# Redesigning a two-helix face against a DUF5680 domain

The most distinctive feature of this site is a phenylalanine held out on a loop of the target, a greasy aromatic ring beside a surface built mostly of strands. The target is a DUF5680 domain-containing protein from unclassified Bifidobacterium, and the binder is a minibinder of 63 residues. Every structure and outcome below is a model's computed view of the interface, not a laboratory measurement.

Target sequence: MISTSLSSFLVSAKAATYAAEKPVTFEPAFPGSHEFRFAKDNLHYRDIYYGSLHFAGQEIVEDESRAMWSMVYSGGILSNSTNPDNKNRDGNATEIYRFLKLALRKVSSDAPYRGPASFEAGEYRYTNRYIGDISDFSGEETIYAGSLPVYHLHYSGGSLQ

Starting binder sequence: SLFDLPEEEQRKVRREFGKLAREMMRLNLEAGDKGFTPEQAKAYMALIRKMEEVFREARRRGS

Here is the predicted structure of the unmutated complex.
Amino acid sequence: MISTSLSSFLVSAKAATYAAEKPVTFEPAFPGSHEFRFAKDNLHYRDIYYGSLHFAGQEIVEDESRAMWSMVYSGGILSNSTNPDNKNRDGNATEIYRFLKLALRKVSSDAPYRGPASFEAGEYRYTNRYIGDISDFSGEETIYAGSLPVYHLHYSGGSLQ
Amino acid sequence: SLFDLPEEEQRKVRREFGKLAREMMRLNLEAGDKGFTPEQAKAYMALIRKMEEVFREARRRGS
């Protein structure tokens, strides 16, 4: 019951924040960080991260000011994918992150952490695997340009109660 | 990869991330809308570096 409600809330929060066309941004906790917020009923969501090509952050859900759930993550563009001597357009970080956003828009309540198990567009392929459930999980997502991994991120999270 | 580790090692990694997540969250909630003091920012960045170190080592061991 509670985890179903949390799952739906997370899908809504992600659709309104980093997956949205016009996400509402907030003043960062310190220079160089970025923050998104979303609230519905008694639940409040924050996503705080920093970095660009490589980034790390945390999502937090509070229930009436009581922290109940969190997910930490770290990842980004793999170093060999942006080599200037490589004329392959698949090494373009901007293009990779645009594709990532498309994949993350496919998030569902069954696994409301990142994107779907797989997603493809053009020459890019997104994969996502996890173990556990919404109360205690870890996962990894990868983007491939053809057969070449160009992006990787690890995440871990669960209930704080 | 993380999934190539034995199950016991996977649980240890999740527990370590859980501890880091709680400390990161505490700092964020304490700061609220006021932003971090220099000491809080330094502590938070140390937690981030530790989180990334745990991730790197889990990847190496799982390969």

The loop phenylalanine is the target's Phe30. In the starting design it was met by the binder's Phe36, from the loop between the helices, and by Tyr44 and Met45 of helix 2. Elsewhere, the binder's Arg14 formed a salt bridge with the target's Asp136, and Met24 and Met25 of helix 1 lay against the target's Val72, Ile60 and Ala67. Each trial altered the best design so far, here called the incumbent.

## Ile48 to tyrosine; Glu52 to histidine

Both replacements lay on helix 2: tyrosine in place of Ile48, which packed on the target's Ala56, and histidine in place of Glu52, which hydrogen-bonded to the target's Ser74. All told, the variant was predicted to bind the target much more weakly, and the incumbent stayed. The model could not settle the variant on the site with confidence, so no new contacts can be read. Tyrosine's greater bulk against Ala56 may have contributed.

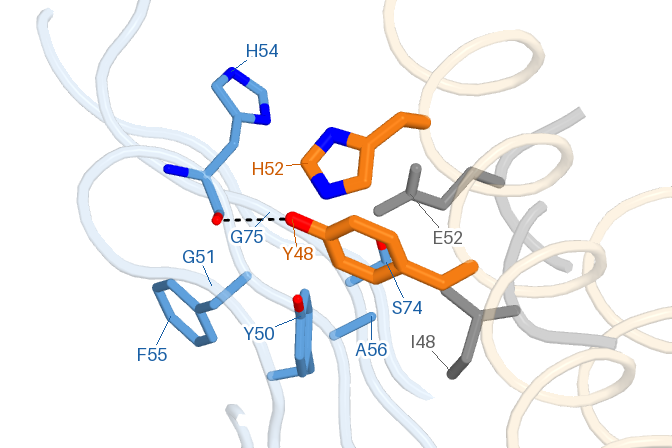
Tyrosine in place of Ile48 and histidine in place of Glu52, with the old side chains in gray, the new ones in orange and target residues including Ala56 and Ser74 in blue. The close-ups each come from a single predicted structure, whose polar contacts are dashed; the text counts only contacts that most of the models share.

## Arg22 to isoleucine; Phe36 to isoleucine; Arg59 to leucine

This trial placed isoleucine in place of Arg22 (helix 1), isoleucine in place of Phe36 (loop) and leucine in place of Arg59 (helix 2). Arg22's side chain had hydrogen-bonded to the backbone of the target's Leu160, Phe36 had covered the target's Ala29 and Phe30, and Arg59 had hydrogen-bonded to the target's His152. The predicted verdict was destabilizing for binding, and the incumbent was kept. Ile22 made no steady contact, Ile36 touched the target's Phe30 and Pro31, and Leu59 moved to His154. Loss of the polar contacts made by the two arginines may explain part of the decline.

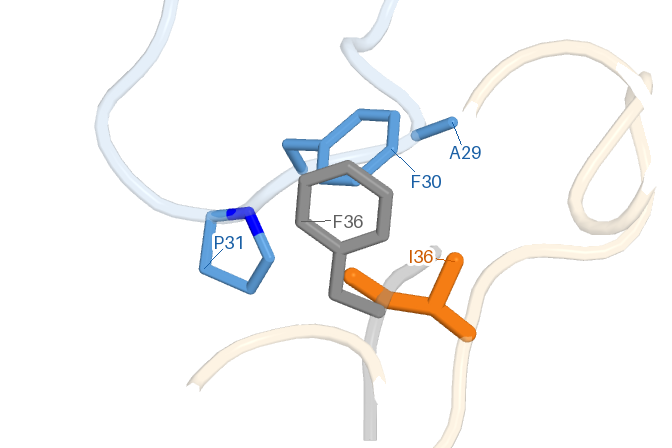
Isoleucine in place of Phe36, drawn with the target's Ala29, Phe30 and Pro31.

## Ala21 to tryptophan; Asn28 to aspartate; Glu52 to serine

It was through three replacements that the binder was modified: tryptophan in place of Ala21 and aspartate in place of Asn28, both on helix 1, and serine in place of Glu52 on helix 2. Ala21 had made a backbone hydrogen bond to the target's Gln58, Asn28 had packed on the target's Ile48, and Glu52 had bonded to Ser74. Predicted affinity fell sharply, leaving the incumbent in place. The binder's placement became too uncertain to interpret. Tryptophan is far larger than alanine, and crowding is a plausible cause.

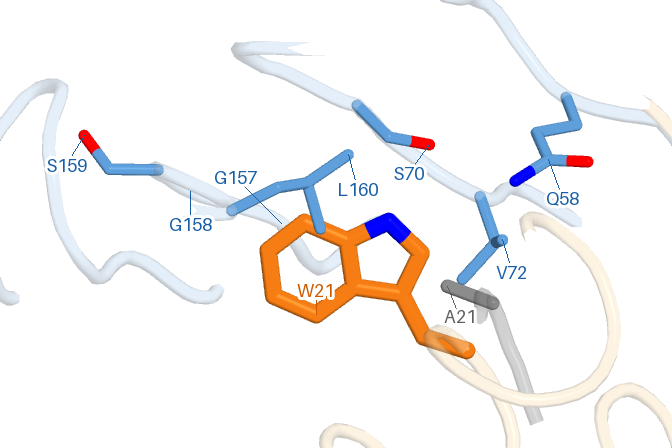
Tryptophan in place of Ala21, drawn with the target's Gln58, Val72 and Leu160 among others.

## Met24 to arginine; Glu52 to glutamine

Here arginine stood in place of Met24, which packed on the target's Gln58 and Val72 from helix 1, and glutamine in place of Glu52, the helix 2 partner of the target's Ser74. Predicted binding under these replacements was severely impaired, and the incumbent was retained. No trustworthy pose emerged. A positive charge is probably a poor match for Val72, although the two replacements were not separated.

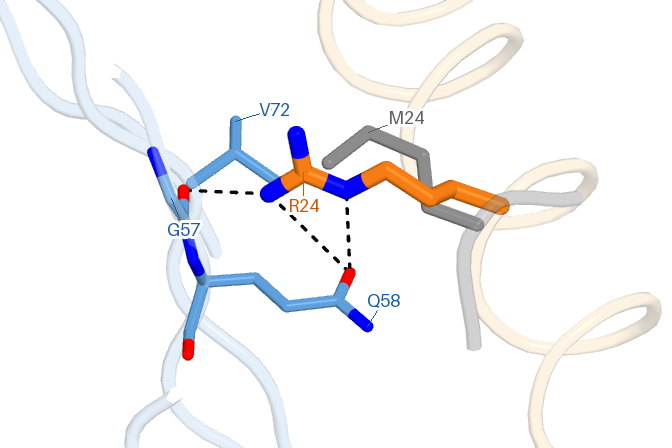
Arginine in place of Met24, drawn with the target's Gly57, Gln58 and Val72.

## Leu2 to arginine; Asp33 to tyrosine; Phe55 to alanine

The replacements were arginine in place of Leu2 (N-terminal loop), tyrosine in place of Asp33 (the loop between the helices) and alanine in place of Phe55 (helix 2). Leu2 and Phe55 had both packed on the target's His154, while Asp33 had formed a salt bridge with the target's Arg37. With all three applied, contact with the target was expected to weaken greatly, and the incumbent stood. The prediction gave no dependable position for the variant. Alanine offers much less surface than phenylalanine, which may have mattered near His154.

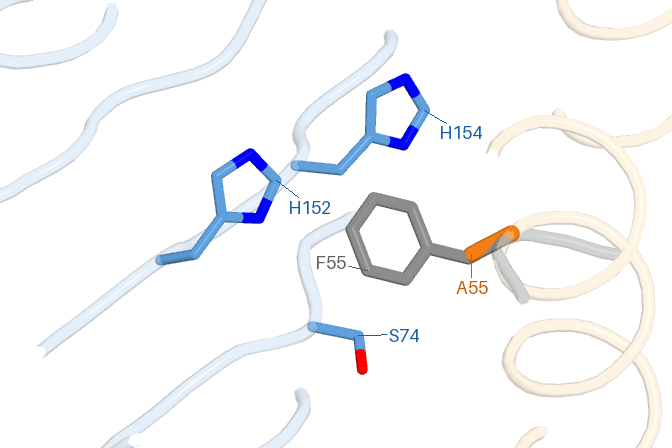
Alanine in place of Phe55, with the variant laid onto the earlier design's pose beside the target's Ser74, His152 and His154.

## Leu2 to phenylalanine; Asn28 to methionine; Leu29 to alanine

This trial set phenylalanine in place of Leu2, which packed on the target's His154; methionine in place of Asn28, which packed on the target's Ile48; and alanine in place of Leu29, a helix 1 residue that only grazed the target's Arg46, Glu62 and Ala67. As a result, predicted affinity was neither gained nor lost, and the incumbent was kept. Phe2 moved to the target's Ile131 and Ser138, Met28 reached both Ile48 and Ile60, and Ala29 made no steady contact. Met25's backbone hydrogen bond and Asp33's salt bridge disappeared. The new greasy contacts may have offset these losses.

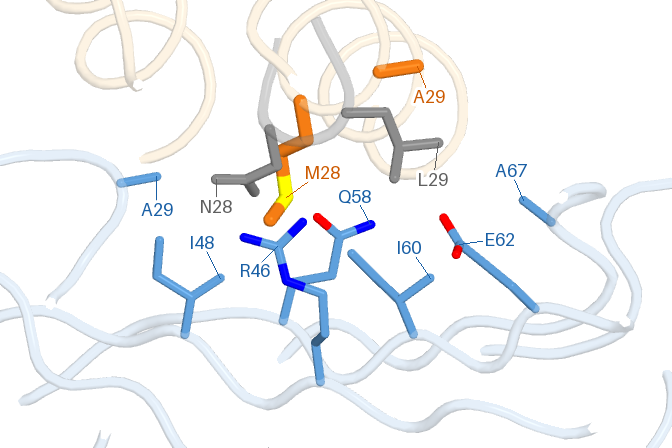
Methionine in place of Asn28 and alanine in place of Leu29, drawn with the target's Arg46, Ile48, Ile60 and Ala67 among others.

## Leu2 to glutamine; Arg14 to asparagine

Glutamine was placed in place of Leu2, again at the target's His154, and asparagine in place of Arg14 on helix 1, whose salt bridge with the target's Asp136 was accompanied by packing on Phe137 and Ser138. All told, the variant was predicted to bind much more weakly, so the incumbent remained. Its pose could not be assigned reliably. Asparagine carries no charge to pair with Asp136, a likely but unisolated cost.

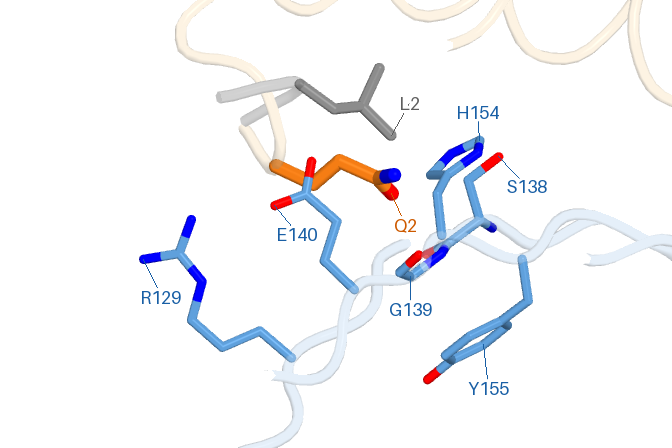
Glutamine in place of Leu2, with the variant laid onto the earlier design's pose beside the target's Arg129, Ser138, Glu140 and His154 among others.

## Gly18 to arginine; Phe36 to methionine

This variant carried arginine in place of Gly18, a helix 1 residue without steady target contact, and methionine in place of Phe36, which packed on the target's Ala29 and Phe30. The predicted verdict was strongly stabilizing for binding, and the variant became the new incumbent. Arg18 formed a salt bridge with the target's Asp136, and its side chain hydrogen-bonded to the backbone of Ser135, Gly157 and Ser159. Met36 kept its backbone hydrogen bond to Ala29 and its packing on Phe30. The opposite charges of Arg18 and Asp136 probably helped, but the trial does not divide the gain between the replacements.

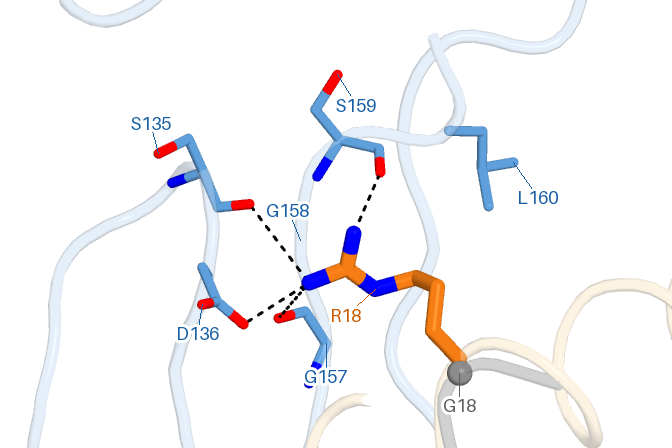
Arginine in place of Gly18, drawn with the target's Ser135, Asp136, Gly157 and Ser159 among others.

## Met45 to leucine; Ile48 to leucine; Glu52 to alanine

The binder was next modified through three helix 2 replacements: leucine in place of Met45, at the target's Phe30 and Tyr50; leucine in place of Ile48, at Ala56; and alanine in place of Glu52, now bonded to both His54 and Ser74. Predicted affinity fell steeply, and the incumbent was unchanged. Both leucines kept their predecessors' contacts, whereas Ala52 only brushed Ser74. Alanine cannot replace glutamate's polar contacts, yet the contacts alone hardly account for so large a drop.

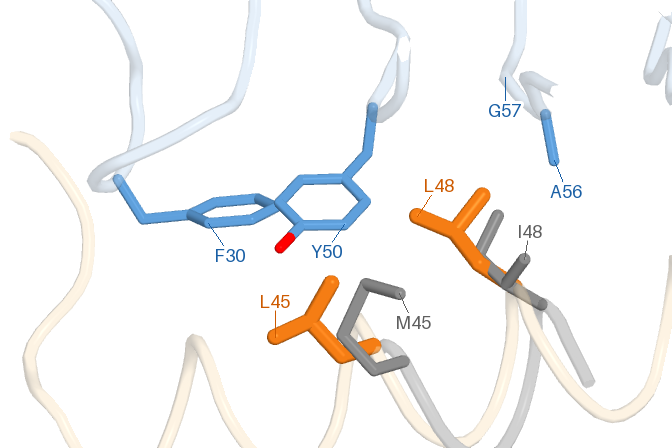
Leucine in place of Met45 and of Ile48, drawn with the target's Phe30, Tyr50, Ala56 and Gly57.

## Leu2 to methionine; Ile48 to leucine

Methionine in place of Leu2, which at this stage only skimmed the target's Ser138 and His154, was combined with leucine in place of Ile48, which packed on the target's Ala56. Predicted binding was preserved, without enough change to displace the incumbent. Met2 packed on Ser138 and Gly139, and Leu48 stayed on Ala56. Leucine and isoleucine are similar in size and greasiness, which may explain the tolerance at position 48.

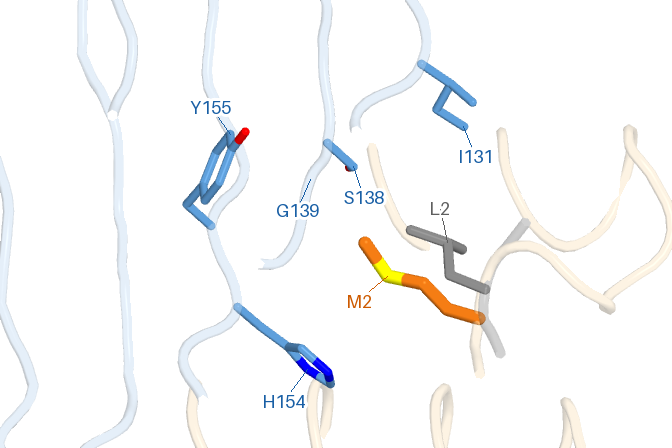
Methionine in place of Leu2, drawn with the target's Ile131, Ser138, Gly139 and His154 among others.

## Ile48 to leucine; Arg59 to aspartate

Leucine in place of Ile48 was tried with aspartate in place of Arg59, near the end of helix 2, where the arginine hydrogen-bonded to and packed on the target's His152. With both applied, contact with the target was expected to persist at about the same strength, and the incumbent stayed. Leu48 held Ala56, while Asp59 packed on His154 but lay near the target's Glu140. Two negative charges should repel; any such penalty was evidently small or offset.

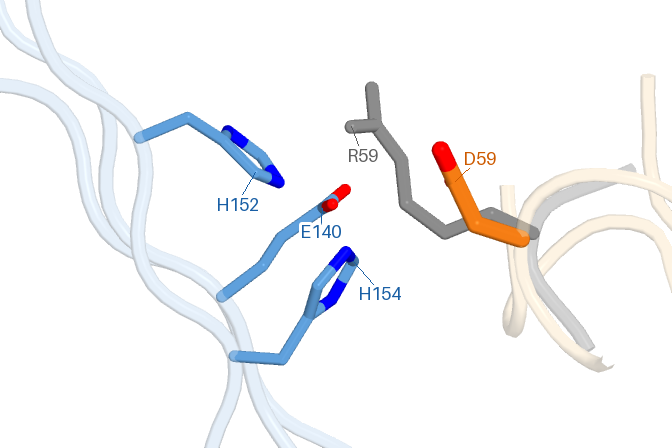
Aspartate in place of Arg59, drawn with the target's Glu140, His152 and His154.

## Phe17 to leucine; Ala41 to glycine; Ile48 to leucine

This trial combined leucine in place of Phe17 (helix 1), glycine in place of Ala41 (helix 2) and leucine in place of Ile48. Phe17 had packed on the target's Val72, His154 and Ser156, Ala41 on Phe30 and Ile48 on Ala56. As a result, predicted affinity was gained, and this variant became the incumbent. Leu17 kept Val72 and Ser156 but left His154, Gly41 barely met Phe30, and Leu48 held its place. These contacts do not explain the predicted gain.

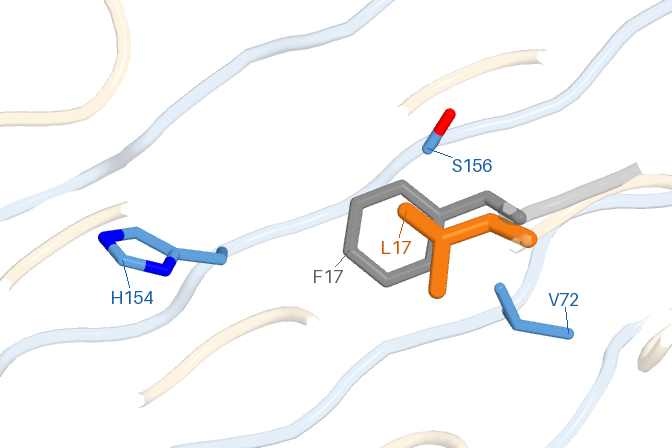
Leucine in place of Phe17, drawn with the target's Val72, His154 and Ser156.

## Leu2 to valine; Arg18 to phenylalanine; Met25 to lysine

Valine stood in place of Leu2, which grazed the target's Ser138 and Glu140; phenylalanine in place of Arg18, the salt-bridge partner of Asp136; and lysine in place of Met25, which packed on the target's Ile60, Ala67 and Leu160. All told, the variant was predicted to bind far more weakly, and the incumbent was retained. No pose could be trusted. Lysine's charge among greasy neighbors is one plausible cause, though not an isolated one.

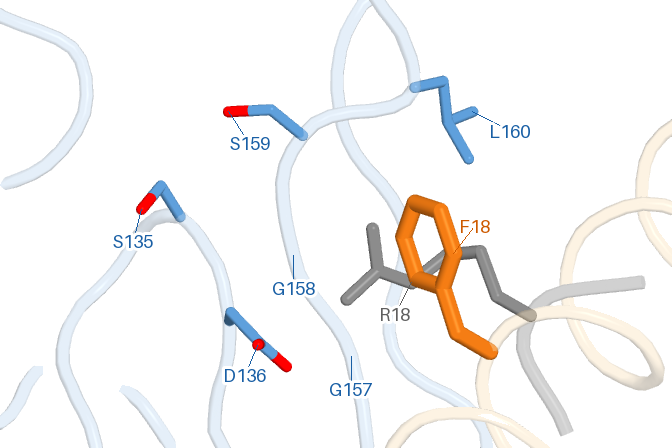
Phenylalanine in place of Arg18, drawn with the target's Asp136, Gly157, Ser159 and Leu160 among others.

## Gln10 to glutamate; Ala21 to tryptophan; Glu52 to leucine

The replacements were glutamate in place of Gln10, which packed on the target's Ile131; tryptophan in place of Ala21, with its backbone bond to Gln58; and leucine in place of Glu52, bonded to His54 and Ser74. The predicted verdict was strongly destabilizing for binding, and the incumbent was kept. The interface could not be resolved with confidence. Tryptophan's bulk again offers a possible reason.

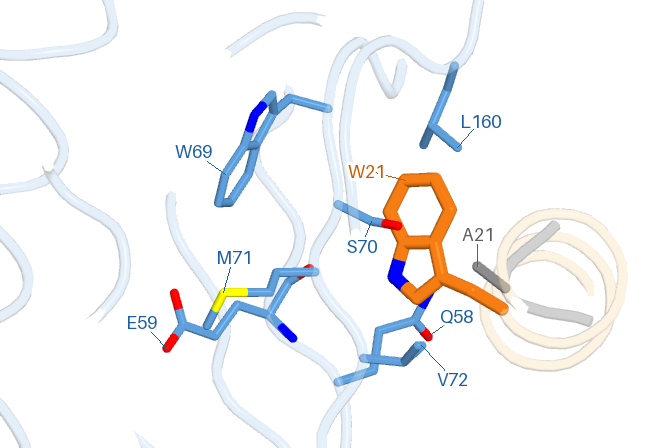
Tryptophan in place of Ala21, with the variant laid onto the earlier design's pose beside the target's Gln58, Ser70, Val72 and Leu160 among others.

## Ala21 to valine; Met25 to glutamine; Glu52 to aspartate

Through valine in place of Ala21 and glutamine in place of Met25 on helix 1, and aspartate in place of Glu52 on helix 2, the binder was altered at the target's Gln58, at its Ile60, Ala67 and Leu160, and at its His54 and Ser74, respectively. Predicted affinity held steady, and so did the incumbent. Val21 packed on Val72, Gln25 only grazed Ala67 and Leu160, and Asp52 bonded to Tyr50, His54 and Ser74. Aspartate retains glutamate's charge, which may explain its tolerance.

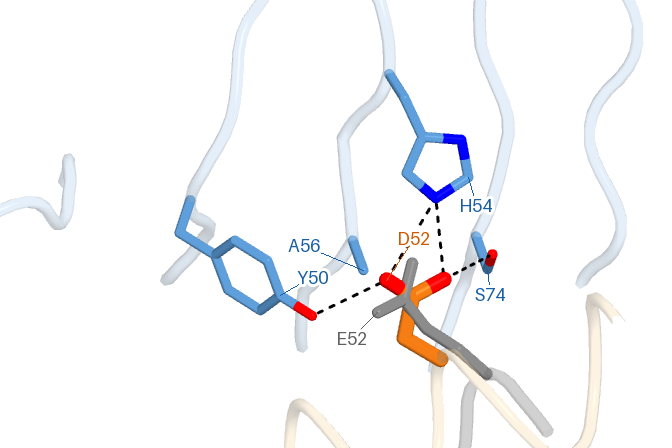
Aspartate in place of Glu52, drawn with the target's Tyr50, His54, Ala56 and Ser74.

## Leu27 to isoleucine; Asn28 to leucine; Arg59 to aspartate

Isoleucine in place of Leu27, which had no steady target contact, accompanied leucine in place of Asn28, which only grazed the target's Arg46 and Ile48, and aspartate in place of Arg59, which packed on His152 and His154. Predicted binding was improved, and the variant became the incumbent. Leu28 packed on Ile48 and Ile60, Ile27 still touched nothing steadily, and Asp59 kept His154 despite lying near Glu140. Leu28's greasy side chain probably suits the two isoleucines, but its share of the gain is unknown.

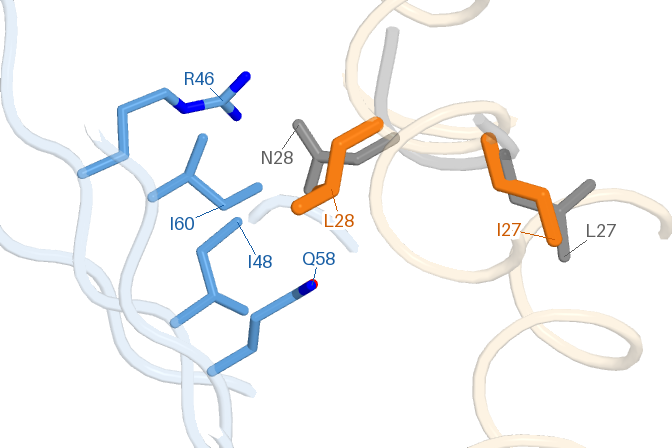
Leucine in place of Asn28 and isoleucine in place of Leu27, drawn with the target's Arg46, Ile48, Gln58 and Ile60.

## Arg18 to leucine; Asp59 to alanine

Leucine was placed in place of Arg18, with its salt bridge to Asp136 and bonds to the backbone of Gly157 and Ser159, and alanine in place of Asp59, at the target's His154 and near Glu140. With both applied, contact with the target was expected to persist essentially unchanged, and the incumbent stood. Leu18 packed on Gly158 and Leu160, while Ala59 barely reached His154. Greasy contact by Leu18, and removal of the negative charge near Glu140, may have offset the lost salt bridge.

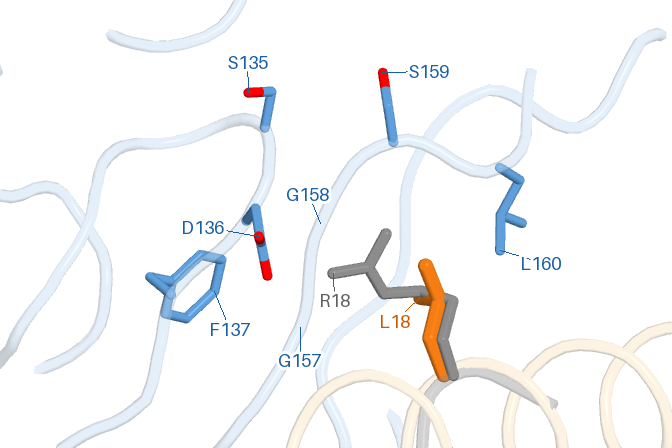
Leucine in place of Arg18, drawn with the target's Asp136, Gly157, Gly158 and Leu160 among others.

## Met45 to leucine; Glu52 to alanine

Leucine in place of Met45, at the target's Phe30 and Tyr50, was paired with alanine in place of Glu52, which bonded to His54 and Ser74. As a result, predicted affinity was neither gained nor lost, and the incumbent was retained. Leu45 kept both contacts, and Ala52 only skimmed Ala56 and Ser74. The same residues at positions 45, 48 and 52 had accompanied a steep predicted loss in an earlier background; the contacts do not explain the difference.

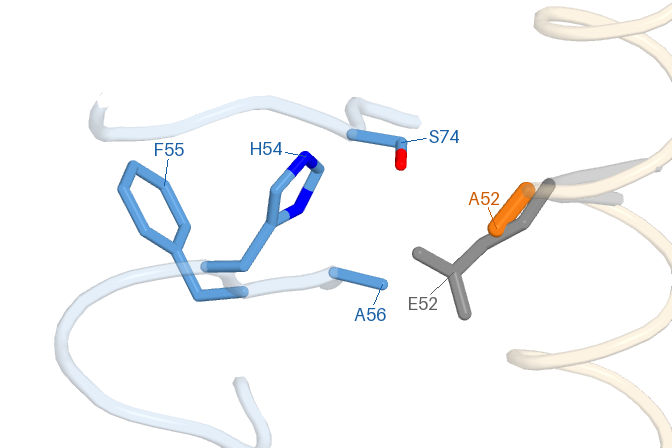
Alanine in place of Glu52, drawn with the target's His54, Phe55, Ala56 and Ser74.

## The best design

The overall best was the variant with Ile27, Leu28 and Asp59, which also carried Leu17, Arg18, Met36, Gly41 and Leu48 from earlier gains. It was predicted to bind far better than the starting design.

Best binder sequence: SLFDLPEEEQRKVRRELRKLAREMMRILLEAGDKGMTPEQGKAYMALLRKMEEVFREADRRGS

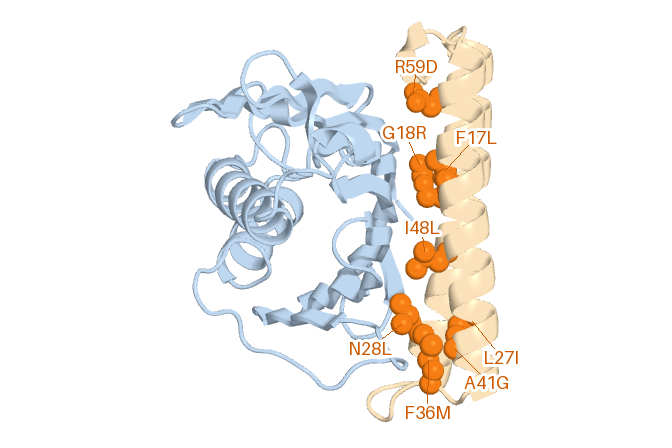
The whole final complex, with the target in pale blue, the binder in pale orange and the side chains that differ from the start as orange spheres.

## What this target wants from a binder

The predictions favor greasy side chains of moderate size across the middle of the interface. Leucine at position 28 suits the target's Ile48 and Ile60, leucine or isoleucine at 48 suits Ala56, and methionine or leucine at 45 can cover Phe30 and Tyr50. Methionine is favored at 36, where isoleucine appeared only in a weaker combination. Methionine also remains the best-supported choice at 24 and 25; arginine at 24 and lysine at 25 accompanied large losses, while glutamine at 25 was tolerated.

Near the target's Asp136, arginine at 14 and 18 is a sensible choice. Leucine at 18 was tolerated alongside a second change, however, so that charge is not shown to be essential. Position 21 should stay small: alanine and valine were accommodated, whereas both combinations with tryptophan fared badly. At 52, an acid can serve His54 and Ser74, but alanine's mixed results leave its importance open. Aspartate at 59 is acceptable rather than proven helpful, since it lies near Glu140 and a combination carrying alanine there did about as well.

What to avoid, on these predictions, is bulk at positions 21 and 48 and positive charge at 24 and 25. Because the replacements were always made in combination, these remain preferences to be tested singly.